Q: The target is a helix-turn-helix domain-containing protein from Bacillales.

Target sequence: MLNISLDENELKKLALEEVRKRVEEIEEGMFLIDTKELCRLLSLSRPTVEKLFIYDPNFPSMRVGKKWIFHRKEVEEYIKRWSIDVRKKGGNVECD

Starting antibody Fv: VH: QVKLVQSGAEVKKPGASVKVSCKASGYTFTKYYIAWVRQAPGQGLEWIGEIDPNGGETNYAQKFQGRATMTADTSTSTVYMELSSLRSEDTAVYYCARELGGDDIFDVWGQGTTVTVSS VL: DIQMTQSPSSLSASVGDRVTITCQASQDIDDDLNWYQQKPGKAPKLLIYYADELQSGVPSRFSGSGSGTDYTFTISSLQPEDIATYYCQQDDGLPTTFGGGTKVEIK

A model of the two together, with the target as the first chain:
């Protein structure tokens, strides 16, 4: 009889982390978002989002017919880089 | 200043056509769709259709499919809406309106063009 | 087509009154609901978009709320210049459609 004493608490932590990771993957059901969802995701007004992001050629936007469509993960990655750059430049963004 | 200025009032007979213009200024013309909305006397608002001035793509309400034709002239920043085979029930004020990008949110409106169809 | 049922069709209230207008969509429109004001002889004017977002330059006495199929427009304290017809509009599906309007008058 082989009795390998694995720490039950360590196994629970690993299992909970894997479950949390799987739940996060499932909750990513919306890969594509529209302009309303983008404004809500960023917590910014539509005029601000248009001025700062939508019409910037470096922002990950696309058109499907008339609609602006955004890949959620690409937006999140862009915003991480953008926020770092903003902080390096003094933390202020001029919207004018 | 963002502005939409429409052509003047029209009086037409049944069976004729009308062409209404809408000149945009104060913004980048090709960034925004232009919609056409009409209002019969004493009635509510009715969407006719829309045009993307960048390339001329159009969408029409089914009721107007085949009668409405929208075009854009980027050199003059002007859109046109032509309505053919006019009937008395086409008597209305015709508005152009700018759409916020990708949505049917009409943030700027023209002053309206009265079209009267009578025998 | 998504039908928009707006009520009441008209109302009369005193200056300073709270005015409430409702709009019901025939299906869930996911907050794609706009409100317009139209004064006699004038073009409509956008007041609210995304159900509850105030357009720039619009007085704070105007507000919107609701979700799903049921939406509400409120004037917290009616002013004489608020005499107009108010329209809701869904922009969730094509064709975009308007409510029948609510004419607001002062007693």
């Amino acid at each position: 009889m082989l009795n390998i004493s694995l720490d039950e608490n360590e196994l629970k932590k690993l299992a909970l982390e894997e479950v949390r990771k799987r739940v996060e993957e499932i909750e990513e059901g919306m890969f594509l978002i529209d302009t309303k969802e983008l404004c809500r995701l960023l917590s910014l007004s539509r005029p601000t989002v248009e001025k700062l992001f939508i019409y910037d050629p470096n922002f990950p936007s696309m058109r499907v017919g008339k609609k602006w469509i955004f890949h959620r993960k690409e937006v999140e990655e862009y915003i991480k880089r953008w926020s770092i750059d903003v902080r390096k430049k003094g933390g202020n963004v001029e919207c004018d | 200043q963002v502005k939409l200025v429409q052509s003047g009032a029209e009086v037409k007979k049944p069976g004729a056509s009308v062409k209404v213009s809408c000149k945009a200024s104060g913004y980048t013309f090709t960034k925004y769709y232009i919609a056409w909305v009409r209002q019969a006397p004493g009635q509510g608002l009715e969407w006719i259709g829309e045009i993307d001035p960048n390339g001329g793509e159009t969408n029409y309400a089914q009721k107007f499919q085949g009668r409405a034709t929208m075009t854009a002239d980027t050199s003059t920043s002007t859109v046109y809406m032509e309505l053919s085979s006019l009937r008395s029930e086409d008597t209305a004020v015709y508005y152009c309106a700018r759409e916020l990008g990708g949505d049917d949110i009409f943030d700027v409106w023209g002053q309206g063009t009265t079209v009267t169809v009578s025998s | 087509d998504i039908q928009m049922t707006q009520s009441p069709s008209s109302l009369s209230a005193s200056v300073g009154d709270r005015v409430t207008i409702t709009c019901q969509a025939s299906q869930d429109i996911d907050d794609d609901l706009n409100w317009y004001q139209q004064k006699p002889g004038k073009a409509p004017k956008l007041l609210i978009y995304y159900a509850d977002e105030l357009q720039s330059g619009v007085p704070s006495r105007f507000s919107g709320s609701g979700s799903g199929t049921d939406y509400t427009f409120t004037i917290s304290s009616l002013q004489p210049e608020d005499i107009a017809t108010y329209y809701c509009q869904q922009d969730d599906g094509l064709p975009t459609t308007f409510g029948g309007g609510t004419k607001v008058e002062i007693k």

A: Every structure and binding outcome here comes from computation, not measurement.

Q: Numbering sequentially along each chain, what happens with VH p.Asp104Trp / VL p.Asp30Glu/p.Asp31Tyr?

A: The variant is predicted to bind more weakly. The three aspartates form salt bridges with target Lys66, Lys36 and Arg40, respectively, and the variant has no reliable pose. Trading two charges for aromatic rings probably suits these basic partners poorly.

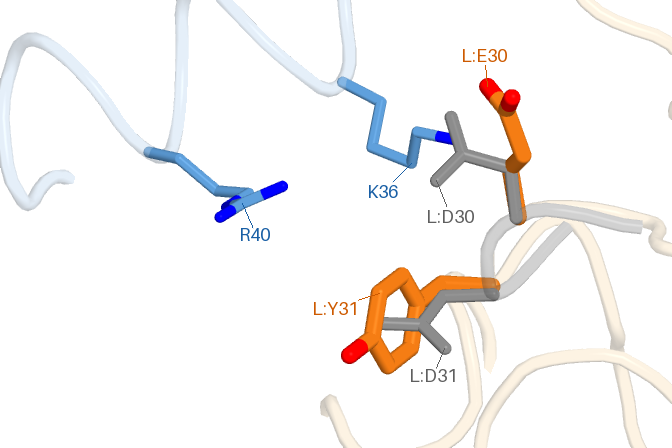
VL p.Asp30Glu/p.Asp31Tyr by target Lys36 and Arg40, with old side chains gray, new ones orange and target residues blue. These views use one predicted model apiece and draw its polar contacts as dashes; the description keeps to bonds found in a majority of the models.

Q: What about VH p.Tyr33Trp / VL p.Tyr50Glu?

A: It underperforms in silico. VH Trp33 still lies against target Lys66. VL Glu50 makes a salt bridge with target Arg46 but lacks the tyrosine's backbone hydrogen bond to Arg40, and VL Asp31 loses Arg40 too. Those losses may outweigh the new charge pair.

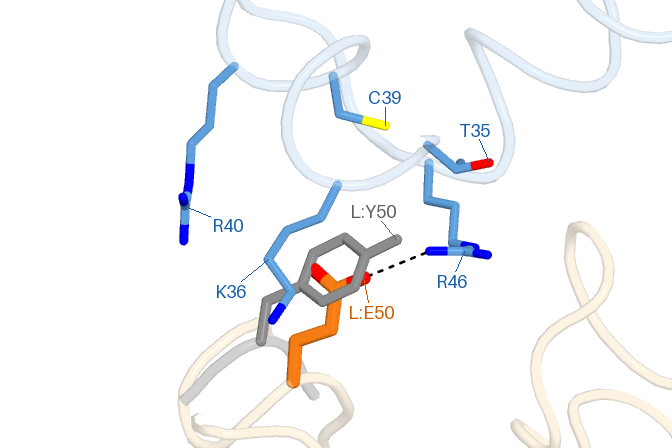
VL p.Tyr50Glu with target Thr35, Lys36, Cys39, Arg40 and Arg46.

Q: And VH p.Tyr32Phe/p.Gly101Pro / VL p.Tyr50Lys?

A: By the model, this is far less likely to bind, and its placement is uncertain. In the parent sequence, VH Tyr32 grazes target Glu50 and Tyr55, and VH Gly101 makes a backbone hydrogen bond to target Arg46. Proline restricts the backbone, while VL Lys50 would bring positive charge toward target Lys36 and Arg46. Either could hurt.

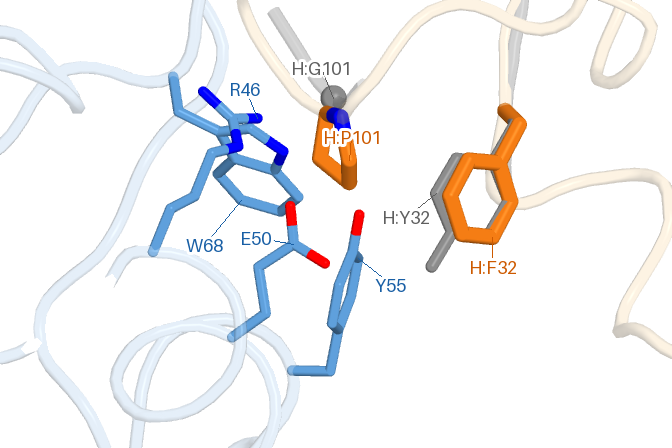
VH p.Tyr32Phe/p.Gly101Pro laid onto the earlier pose, with target Arg46, Glu50, Tyr55 and Trp68.

Q: How does VH p.Tyr33Ala/p.Gly102Ser / VL p.Tyr49Phe fare?

A: It is predicted to be very harmful, and no dependable pose emerges. Alanine removes the VH ring resting on target Lys66, serine adds a side chain to CDR-H3 near target Lys67 and Trp68, and phenylalanine drops a hydroxyl beside target Arg46. Their effects cannot be separated.

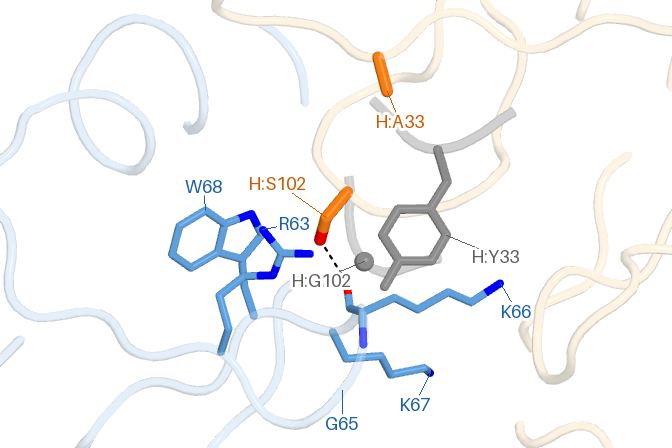
VH p.Tyr33Ala/p.Gly102Ser with target Arg63, Gly65, Lys66, Lys67 and Trp68.

Q: What does VH p.Leu100Val do?

A: It is predicted to bind more tightly and becomes the parent sequence. Like leucine, valine packs against target Arg46. Neighboring VH Gly101 switches its backbone hydrogen bonding from Arg46 to target Thr35 and Glu50, while VH Asp103 and VL Tyr50 give up polar links to Arg46. The shorter side chain may let CDR-H3 settle better.

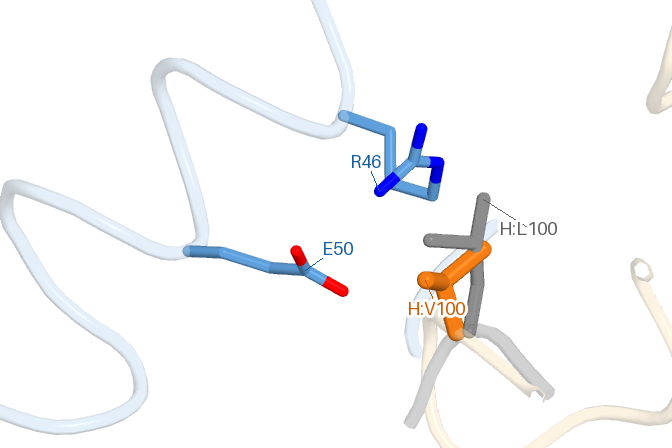
VH p.Leu100Val with target Arg46 and Glu50.

Q: And VH p.Asp103Ile?

A: This underperforms badly in silico. The aspartate pairs with target Lys67, whereas the isoleucine variant cannot be placed with confidence. A hydrocarbon side chain offers lysine no countercharge, which probably matters here.

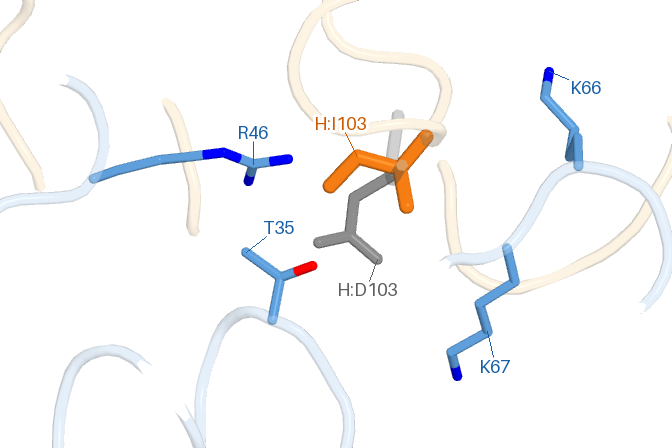
VH p.Asp103Ile with target Thr35, Arg46, Lys66 and Lys67.

Q: What follows from VH p.Tyr32His/p.Glu99Asp?

A: Weaker binding is predicted. VH His32 only brushes target Tyr55, and VH Asp99 keeps the salt bridge to target Lys66. However, VH Gly101 exchanges its bonds with target Thr35 and Glu50 for one with Arg63, perhaps a poorer arrangement of the loop.

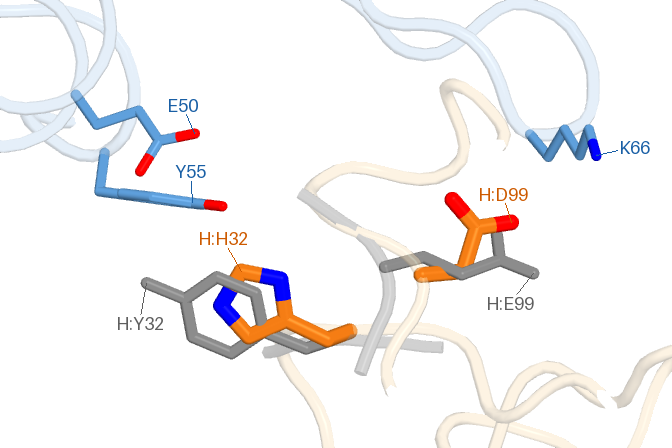
VH p.Tyr32His/p.Glu99Asp with target Glu50, Tyr55 and Lys66.

Q: How about VH p.Lys31Asn / VL p.Asp32Tyr/p.Tyr49Gln?

A: The combination outperforms in silico, and all three mutations enter the parent sequence. VL Asp32 bridges to target Lys36 but sits near the like-charged target Asp34. Tyrosine packs against both and hydrogen bonds to Asp34, plausibly relieving repulsion. VL Gln49, in the framework, adds a hydrogen bond to target Arg46, and VH Asn31 adds a backbone bond to target Tyr55, both keeping their packing. No single mutation can take the credit.

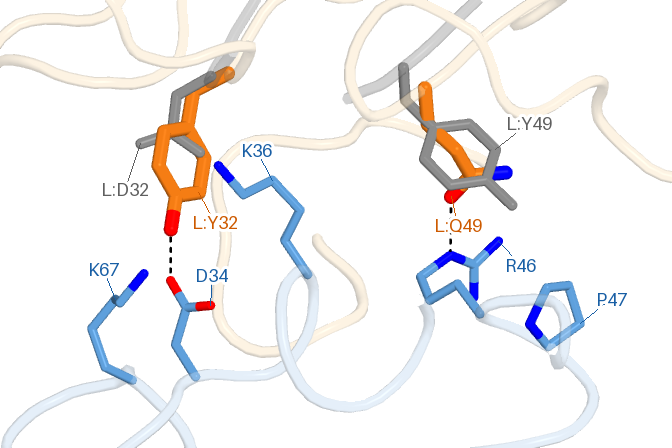
VL p.Asp32Tyr/p.Tyr49Gln with target Asp34, Lys36, Arg46, Pro47 and Lys67.

Q: What happens with VL p.Tyr50Gly?

A: Binding is predicted to be much weaker. This CDR-L2 tyrosine lies against target Thr35, Lys36 and Arg46, with a backbone bond to Arg40. Glycine holds no lasting contact, the pose shifts, and VH Val100 leaves Arg46. The ring appears to anchor the antibody.

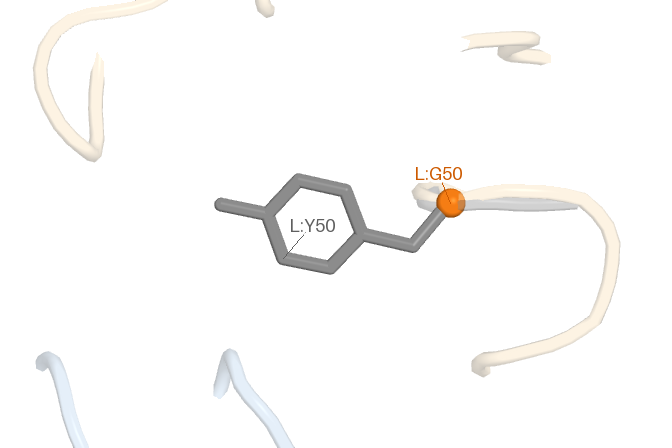
VL p.Tyr50Gly, with the old binder laid onto the new pose and no target residue close enough to draw.

Q: And VH p.Tyr33Phe/p.Gly101Ala?

A: The pair is predicted to be harmless but no improvement, so the parent sequence stays. VH Phe33 still packs against target Lys66, suggesting the hydroxyl is dispensable. VH Ala101 retains the backbone bonds and adds packing on target Thr35 and Arg46, perhaps offset by lost VL contacts with Thr35 and Arg40.

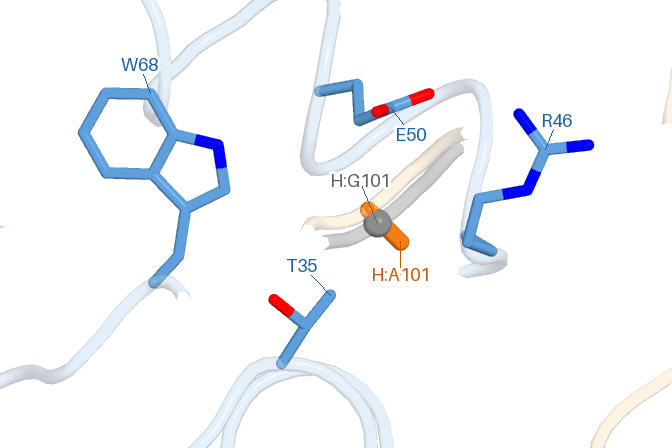
VH p.Gly101Ala with target Thr35, Arg46, Glu50 and Trp68.

Q: What does the step to VH p.Tyr33Phe/p.Asp104Glu/p.Asp107Thr bring?

A: The model finds it much less likely to bind. VH Phe33 and Glu104 both keep target Lys66, while VH Thr107 loses a faint contact with target Arg46. Elsewhere, VH packing on target Tyr55 and the VH Gly101 bond to target Thr35 disappear, despite new bonds to Arg46. Since Phe33 is tolerated in the previous step, the CDR-H3 mutations are the likelier cause.

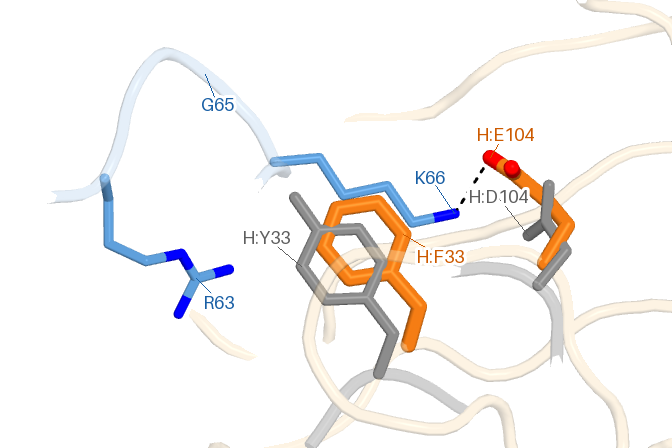
VH p.Tyr33Phe/p.Asp104Glu with target Arg63, Gly65 and Lys66.

Q: How does VH p.Tyr32Phe/p.Asp103Met compare?

A: It underperforms by a wide margin in silico, with no trustworthy pose. VH Tyr32 packs against target Tyr55 in the parent sequence, which phenylalanine could in principle also do. Methionine, like isoleucine earlier, cannot form the salt bridge to target Lys67, making it the stronger suspect.

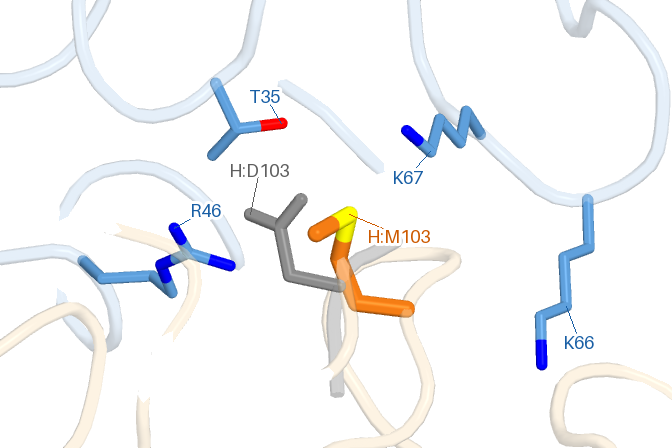
VH p.Asp103Met with target Thr35, Arg46, Lys66 and Lys67.

Q: What about VH p.Glu50Asp / VL p.Glu53Asp?

A: Together they are predicted to be helpful, and both join the parent sequence. VH Asp50 keeps the salt bridge to target Lys66. VL Asp53, like the glutamate, rests on target Ser45 and hydrogen bonds to the backbone of Arg46. Each acid is one carbon shorter, but the unchanged contacts do not explain the gain.

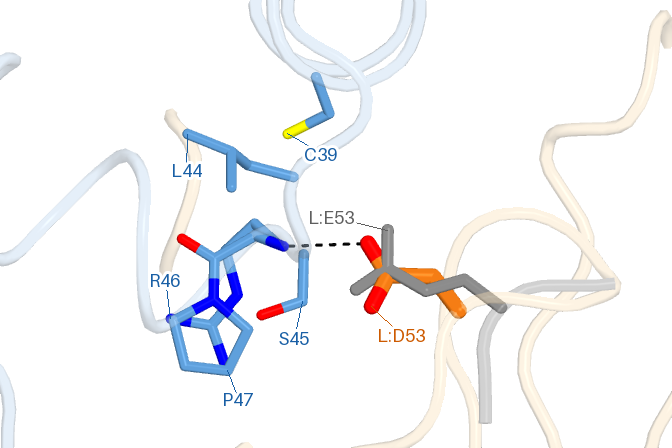
VL p.Glu53Asp with target Cys39, Leu44, Ser45, Arg46 and Pro47.

Q: And VH p.Asp103Asn?

A: This mutation is predicted to be very harmful. The salt bridge to target Lys67 dwindles to a glancing contact, and VL loses packing on target Thr35, Arg40 and Ser45. Asparagine is about the size of aspartate, so the charge itself seems necessary, even with target Asp34 nearby.

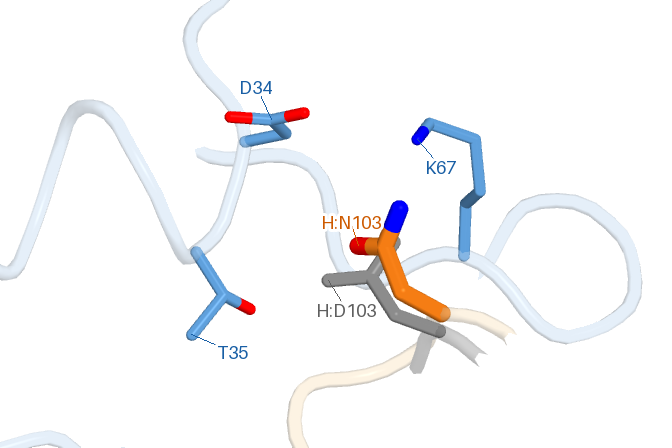
VH p.Asp103Asn with target Asp34, Thr35 and Lys67.

Q: What comes of VH p.Val100Asp / VL p.Tyr50Arg?

A: The variant is expected to bind far more weakly, and its pose is unresolved. Both original residues pack against target Arg46. Aspartate removes a nonpolar surface, while arginine replaces the ring with a positive charge facing target Lys36, Arg40 and Arg46. Either may be responsible.

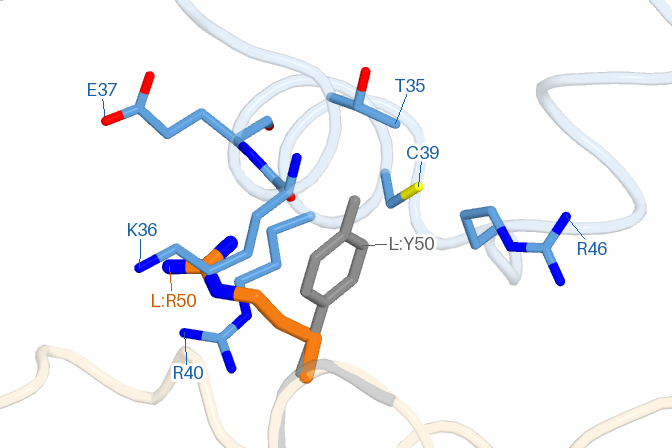
VL p.Tyr50Arg laid onto the earlier pose, with target Thr35, Lys36, Glu37, Cys39, Arg40 and Arg46.

Q: And VH p.Asn31Tyr?

A: Predicted binding is about the same, and the mutation is not kept. Tyrosine preserves the packing on target Tyr55 and the backbone bond to Arg63, adding another to Tyr55. Bonds made through the backbone may leave some freedom of side chain.

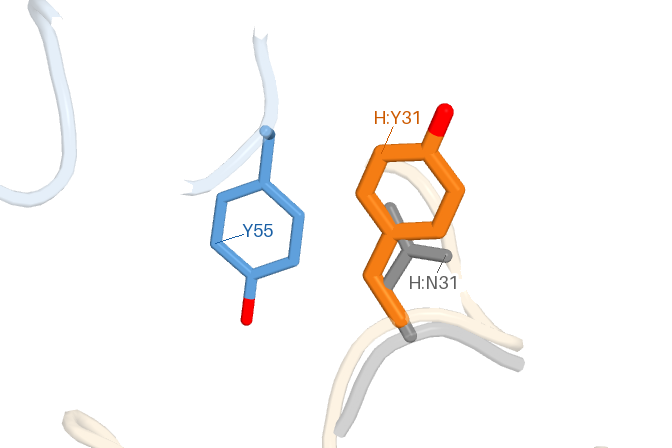
VH p.Asn31Tyr with target Tyr55.

Q: Which design is best overall?

A: It carries VH p.Lys31Asn/p.Glu50Asp/p.Leu100Val / VL p.Asp32Tyr/p.Tyr49Gln/p.Glu53Asp. It is predicted to bind far more tightly than the starting antibody, with a confidently modelled interface.

Final sequence: VH: QVKLVQSGAEVKKPGASVKVSCKASGYTFTNYYIAWVRQAPGQGLEWIGDIDPNGGETNYAQKFQGRATMTADTSTSTVYMELSSLRSEDTAVYYCAREVGGDDIFDVWGQGTTVTVSS VL: DIQMTQSPSSLSASVGDRVTITCQASQDIDDYLNWYQQKPGKAPKLLIQYADDLQSGVPSRFSGSGSGTDYTFTISSLQPEDIATYYCQQDDGLPTTFGGGTKVEIK

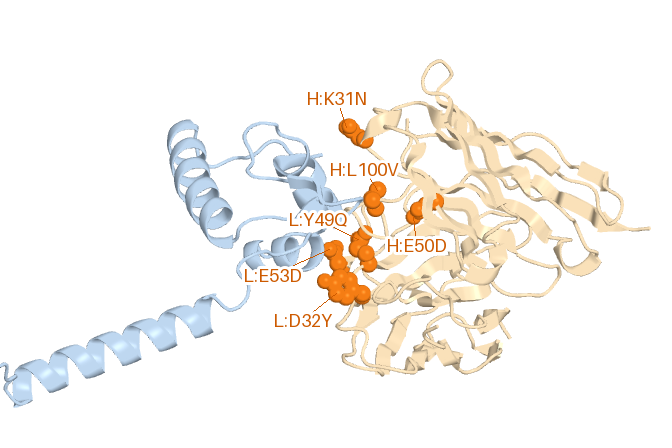
The whole final complex, with the target pale blue, the binder pale orange and side chains differing from the start as orange spheres.

Q: What does this target want from a binder?

A: The predictions favor acids facing its basic residues: VH Asp50, Glu99 and Asp104 around target Lys66, VH Asp103 at Lys67, and VL Asp30 and Asp31 at Lys36 and Arg40. They also favor aromatic rings: VL Tyr50 across target Thr35, Lys36 and Arg46, VL Tyr32 beside Asp34, VH Tyr32 on Tyr55, and tyrosine or phenylalanine at VH 33 on Lys66.

Target Arg46 is best met by compact, nonpolar VH Val100, with hydrogen bonds from VL Gln49, Asp53 and Gln55. Glycine or alanine at VH 101 allows backbone bonds to target Thr35 and Glu50, and VH 31 accepts asparagine or tyrosine.

The clearest things to avoid are neutralizing VH Asp103 and removing the ring of VL Tyr50. Positive charge at VL 50, proline at VH 101 and changes to VH Asp104 also look unfavorable, though they appear only alongside other mutations.